How does a binder grip a surface whose small hydrophobic patches and exposed backbone lie among charged side chains? This site on a CBS domain-containing protein from Euryarchaeota poses that problem, since covering a charge displaces the water that stabilizes it. Our binder is a nanobody. All structures and effects here come from computation rather than experiment.

Target sequence: MQKDYREVLGKFYETKIKEIMEKRPWDIPHLKQDAEINDVIASLRDKHHVWIVNSEESEKLVGVITEKDILGIFAHPEDFGYKPSPKAIPSLYHGTAGNAESVMTKKVITCNLEATVKDVVTTMTKYDVRRLPVIDENEKILGEVTLMDLINKFMSVAYQYGKRV

Starting nanobody: QVQLVESGGGLVQAGGSLRLSCAASGSISSIKSMGWYRQAPGKQRELVAVITSDGITRYADSVEGRSTISSDNAKNTVYLQLSSLKPEDTAVYYCNAATYGIIRFLDSPQYWGQGTQVTVSS

A model of the two together, with the target as the first chain:
Amino acid sequence: MQKDYREVLGKFYETKIKEIMEKRPWDIPHLKQDAEINDVIASLRDKHHVWIVNSEESEKLVGVITEKDILGIFAHPEDFGYKPSPKAIPSLYHGTAGNAESVMTKKVITCNLEATVKDVVTTMTKYDVRRLPVIDENEKILGEVTLMDLINKFMSVAYQYGKRV
Amino acid sequence: QVQLVESGGGLVQAGGSLRLSCAASGSISSIKSMGWYRQAPGKQRELVAVITSDGITRYADSVEGRSTISSDNAKNTVYLQLSSLKPEDTAVYYCNAATYGIIRFLDSPQYWGQGTQVTVSS
């Protein structure tokens, strides 16, 4: 007999992010946008991402740097087979990747504390992301929600209904 | 470029009800959600309720079950009905209009009203 997850999913979906977001603002990796590129590279030695905050308005989120962004700044521009403007693509080779701001992705999708698991799952799927920053109305970072947080919450709900995942 | 005017605040007895209104004007075609925030003395501003242009609503836990957000698109006006009012609901209530719904990209524009005082006496 196949397990019926619809009741588990219903409870899971209605959960607000504030309930599963760990209260870890001091534990969330972040750097200021004026951080030197060497500090950015060092911060990613054992992390997949780092949030970038405004240098003057601490905690205001302005971007993200991922492993993919760092891989891009290592690449030799001629190996891409395209004709970019040197100022349009940050590069260590050309010296245009000097700080976090120069390499960060600014178009960051976010959620707030009142978002639900359904909102977040839909968003992660639509934008092919596995983590979302949680921000307030002034874009100050409060935390993050990750796919692992969702997996852990799902297992917690399933256990309460006597399900095994 | 978007103006928001709140009304309906005031003094109310505990257990009573209140209806706040927020009328939007100006460059409103880009607005995807409107809602209400509140700030009590010495506390951070918090979301109370939001309604998106496609009718999705979200409520803070503290008001869920005793509040209703609704819109009159012909008047570009959003209403918040609060019932079973408690002294803890005392705050300045701010209307918010945003160019995004529940999920937003950074730096998406938003607009604020000047606020209306709600005071709930015991």

Numbering is sequential along each chain, not by an antibody scheme. Initially, the nanobody's CDR3 loop pairs its backbone with target V108 and T110, CDR2 reaches target K16 and D119, and the framework rests against target E114 and E137.

Q: What happens with R58P, in the binder's CDR2?

A: It is predicted to be damaging. R58 forms a salt bridge with D119 on a target helix. Proline removes the charge and constrains the backbone, but the variant cannot be placed reliably, so either could be responsible.

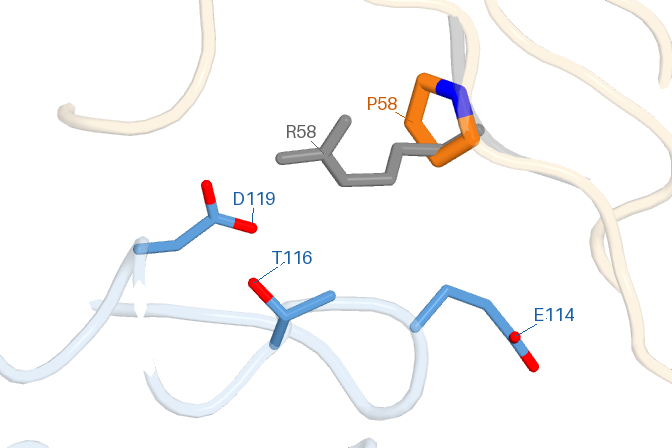
R58P laid onto the earlier pose, with the old side chain gray, the new one orange, and target E114, T116 and D119 blue. Each close-up shows one of several predicted models, with close polar atoms joined by dashes; the text goes by what most predictions agree on, which may be fewer bonds.

Q: How does F105L, in CDR3, compare with the starting design?

A: This substitution is expected to help and gives a new running best. Phenylalanine lies against target K107, I109 and Y127, while leucine keeps the first two and exchanges Y127 for V108. Nearby, binder I102 gains target D119, binder I103 trades target I109 for T123, and binder D107 pairs with target K60. The smaller side chain may let the whole loop settle differently.

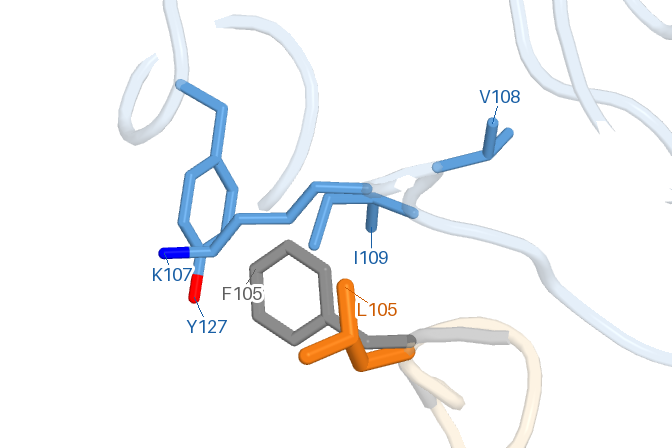
F105L with target K107, V108, I109 and Y127.

Q: With leucine carried forward, what does R58N do?

A: It is expected to hurt badly. Asparagine is polar, but lacks the length and charge that arginine uses to pair with target D119. No dependable binding arrangement emerges.

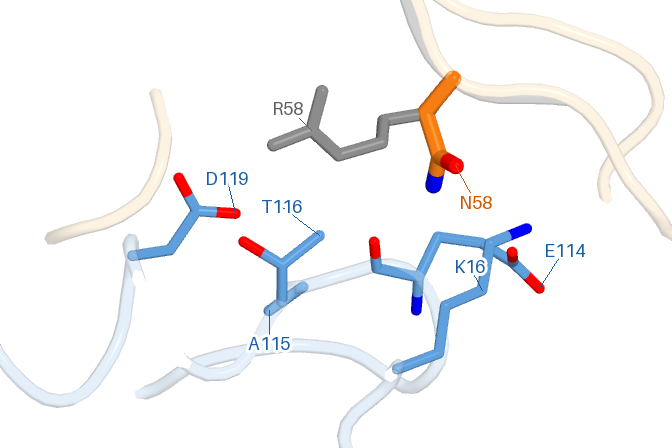
R58N laid onto the earlier pose, near target E114, T116 and D119.

Q: What about L105Y, which puts a ring back into CDR3?

A: Tyrosine is predicted to be damaging. It touches target K107, V108 and I109 just as leucine does. However, binder I102 leaves target D119, binder R104 loses a hydrogen bond to the backbone of target E137, and binder I103 returns to target I109. This partial reversal suggests that a ring here seats the loop less well.

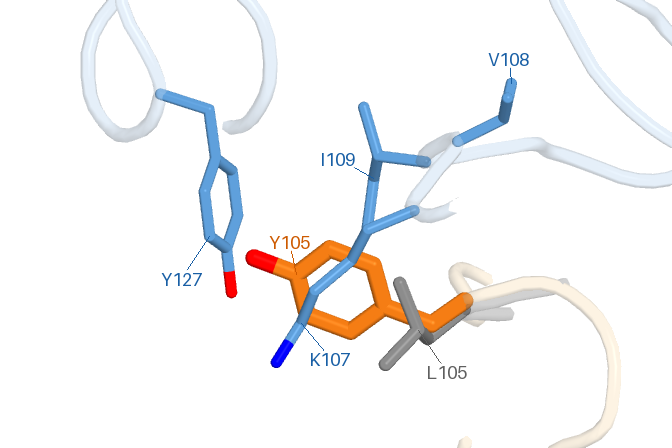
L105Y with target K107, V108, I109 and Y127.

Q: How does R58H fare in CDR2?

A: It is predicted to be severely damaging. Histidine is shorter than arginine and mostly uncharged at neutral pH, so it probably cannot replace the salt bridge to target D119. Its own contacts are uncertain because the complex cannot be modelled reliably.

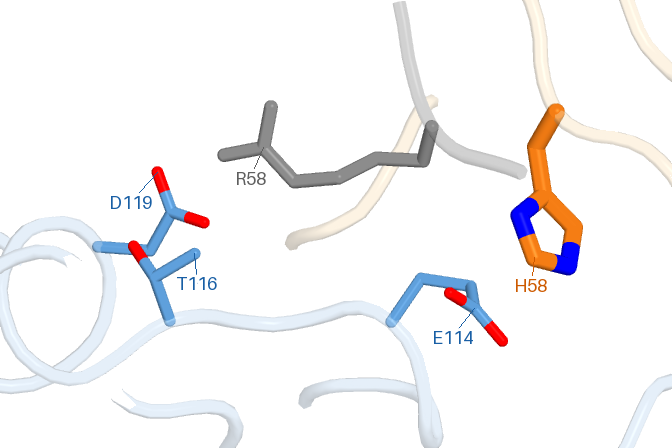
R58H with target E114, T116 and D119.

Q: And a larger ring there, R58Y?

A: This is expected to hurt. Tyrosine rests against target E114, and binder I102 gains a backbone hydrogen bond with target N112. These apparently do not repay the losses: the bridge to target D119, binder L47's contact with target E114, and the links from binder Y59 and D61 to target K16.

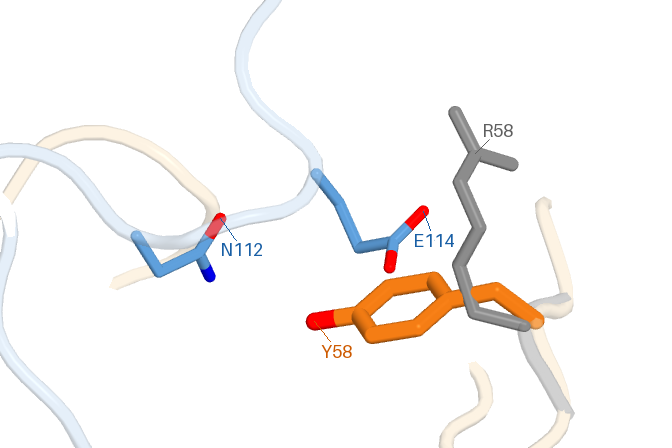
R58Y with target N112 and E114, the old binder laid onto the new pose.

Q: What follows when D107G removes a CDR3 side chain?

A: The change is predicted to be advantageous and joins the running best. Aspartate forms a salt bridge with target K60, but also sits near the negative charge of target E139. Glycine gives up both while keeping the backbone hydrogen bond to E139. Relief from repulsion may outweigh the lost bridge, and glycine's backbone freedom could also contribute.

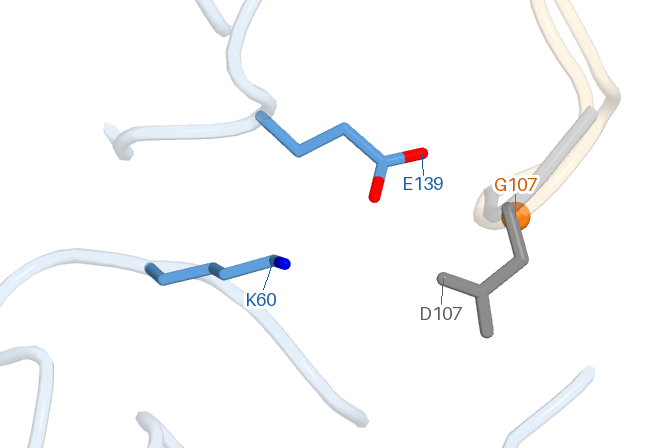
D107G with target K60 and E139.

Q: What does a small polar residue do in CDR2, as in R58S?

A: Serine is expected to hurt. It only grazes target E114, and the bridge to target D119 is gone. Although binder I102 gains a backbone bond with target N112, binder R45, L47 and Y59 lose contacts with target E137, E114 and K16, respectively. Arginine may therefore help position much of the binding face.

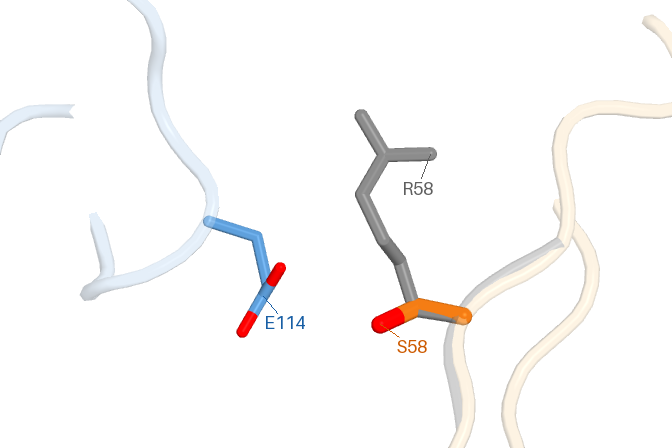
R58S with target E114, the old binder laid onto the new pose.

Q: Where does I102F, in CDR3, take us?

A: It is expected to help and is carried forward. Isoleucine touches target A115 and D119. Phenylalanine keeps both, extends to target E114 and pairs its backbone with that of target N112. Binder I103 also gains target D119. The broader packing seems to outweigh a lost salt bridge between binder D61 and target K16.

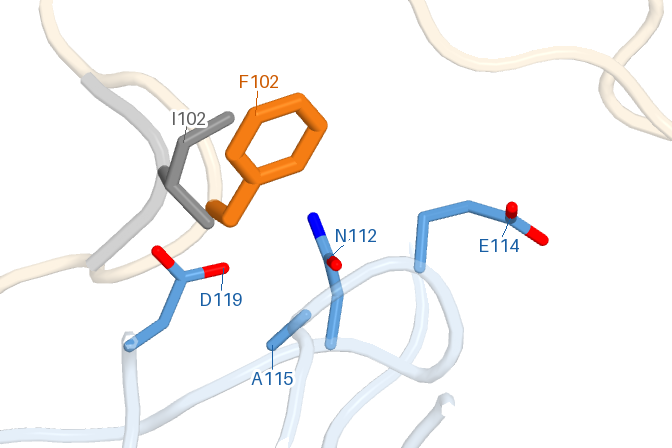
I102F with target N112, E114, A115 and D119.

Q: Suppose that position becomes positive, through F102R?

A: Arginine is predicted to be highly damaging. Target E114 and D119 might look like natural partners, yet the variant finds no trustworthy placement. Phenylalanine's contacts suggest that this spot rewards nonpolar packing despite the acids around it.

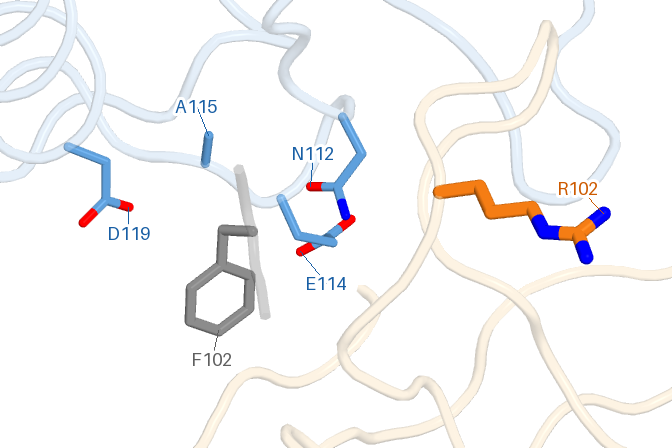
F102R laid onto the earlier pose, near target N112, E114, A115 and D119.

Q: What about a flexible nonpolar chain, F102M?

A: Methionine is predicted to be tolerated, with little difference, so the running best keeps phenylalanine. The backbone bond with target N112 and packing against target E114 and A115 survive, though contact with target D119 does not. An aromatic ring appears optional here.

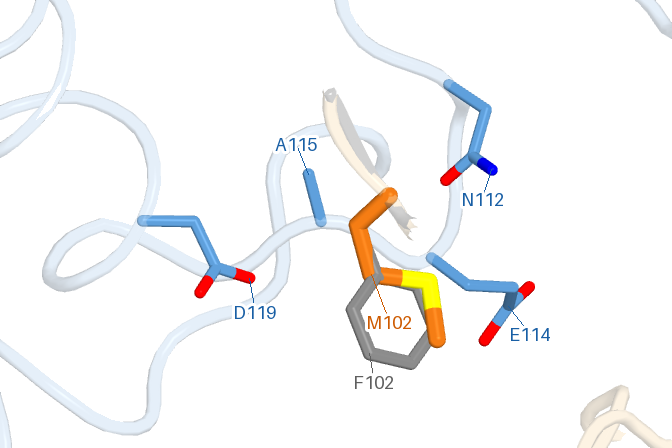
F102M with target N112, E114, A115 and D119.

Q: How does Q110E, late in CDR3, affect the design?

A: It is expected to hurt greatly. Glutamine hydrogen-bonds to the backbone of target E137, whereas glutamate only brushes that residue, and binder R104 loses its bond to the same backbone. Despite its similar shape, glutamate lacks the amide donor, and its charge is probably unwelcome beside this acidic target loop.

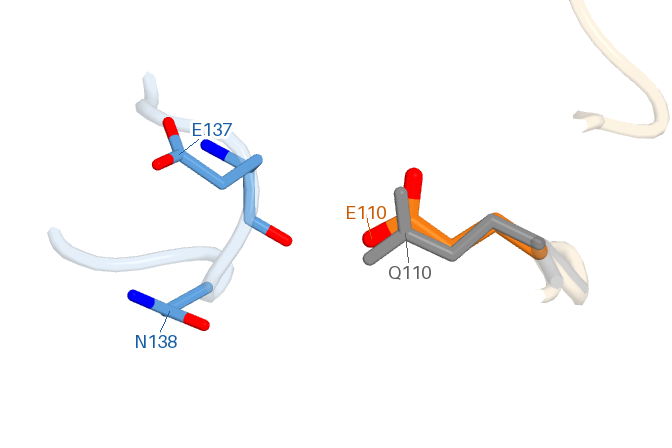
Q110E with target E137 and N138.

Q: What happens when R104S shortens a CDR3 side chain?

A: The effect is predicted to be about neutral, and arginine stays. Serine surrenders the salt bridge and packing with target E139 and the hydrogen bond to target E137. It keeps the backbone bonds to target T110 and adds one through its hydroxyl, while binder L105 gains contact with target V108. These gains plausibly balance the losses.

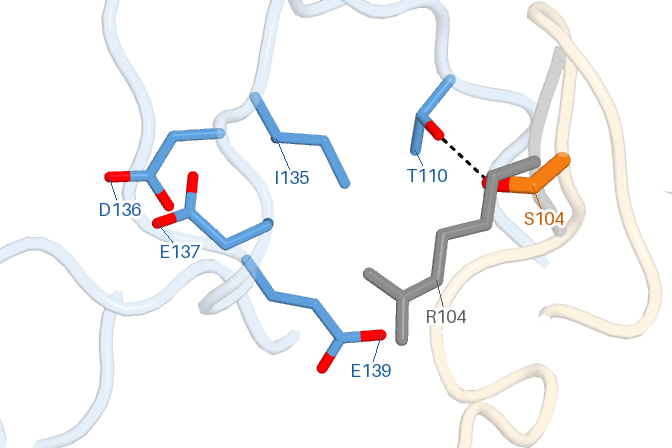
R104S with target T110, E137 and E139.

Q: And an amide in that place, R104N?

A: Asparagine is predicted to be damaging. It too keeps the backbone bonds to target T110 and loses arginine's contacts with target E137 and E139. Unlike serine, it adds no side-chain bond to T110, which may explain the difference.

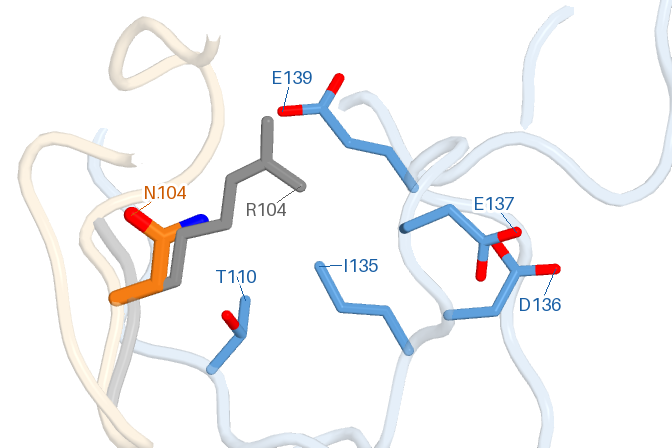
R104N with target T110, E137 and E139.

Q: What comes of moving a methyl branch in CDR3, with L105I?

A: Isoleucine is predicted to be advantageous and enters the running best. Both isomers lie against target K107 and I109, so the contacts do not explain the gain. One possibility is that branching near the backbone favors the extended shape needed to pair with the target strand.

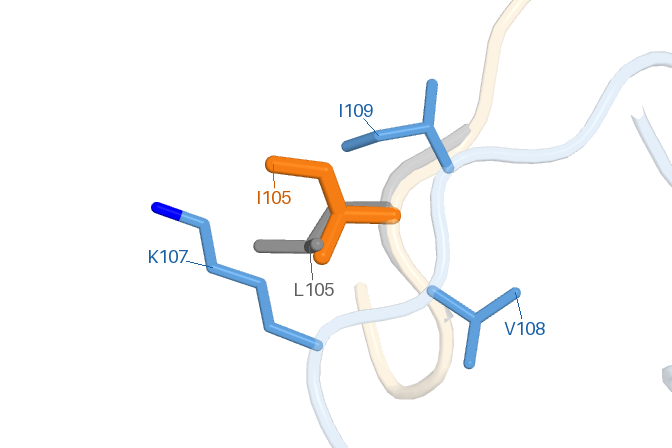
L105I with target K107, V108 and I109.

Q: With CDR3 now altered, how does R58H fare?

A: It is expected to hurt severely. Histidine retains the hydrogen bond that arginine now makes to the backbone of target E114, but loses the bridge to target D119. Binder F102 also leaves D119, and binder R45 loses its links to target E137 and N138. The hydrogen bond alone seems insufficient.

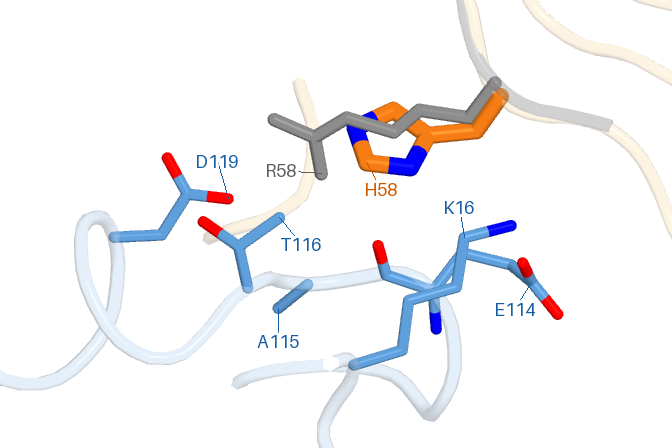
R58H with target K16, E114, T116 and D119.

The overall best design carries I102F, F105I and D107G. It is predicted to bind far better than the starting nanobody, and its interface is modelled with confidence.

Final sequence: QVQLVESGGGLVQAGGSLRLSCAASGSISSIKSMGWYRQAPGKQRELVAVITSDGITRYADSVEGRSTISSDNAKNTVYLQLSSLKPEDTAVYYCNAATYGFIRILGSPQYWGQGTQVTVSS

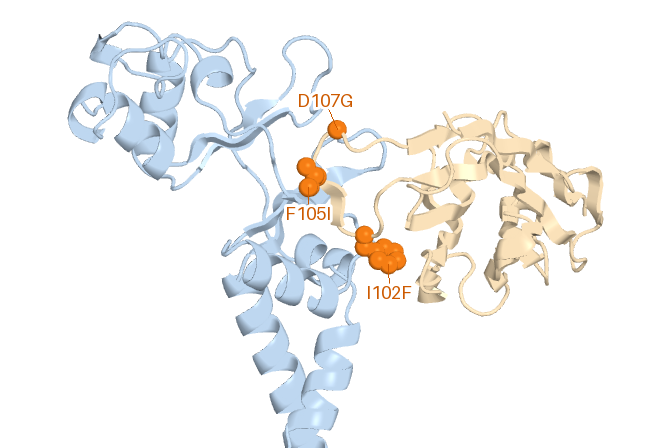
The final complex, with the target pale blue, the binder pale orange and the side chains that differ from the start as orange spheres.

What, then, does this target want? The predictions favor a CDR3 that pairs its backbone with target V108, T110 and N112 and lays nonpolar side chains alongside. In the binder, that means phenylalanine or methionine at 102, an aliphatic residue at 105, preferably isoleucine, and glycine over aspartate at 107. Binder I103, L106 and the framework add packing, though no trial tests them.

On either side, the predictions favor binder R58 facing target D119 and binder Q110 bonding to the backbone of target E137, while binder position 104 accepts arginine or serine. The binder changes to avoid are replacing R58, arginine at 102, asparagine at 104, aromatic rings at 105, and negative charge at 107 or 110, beside the target's acidic loop.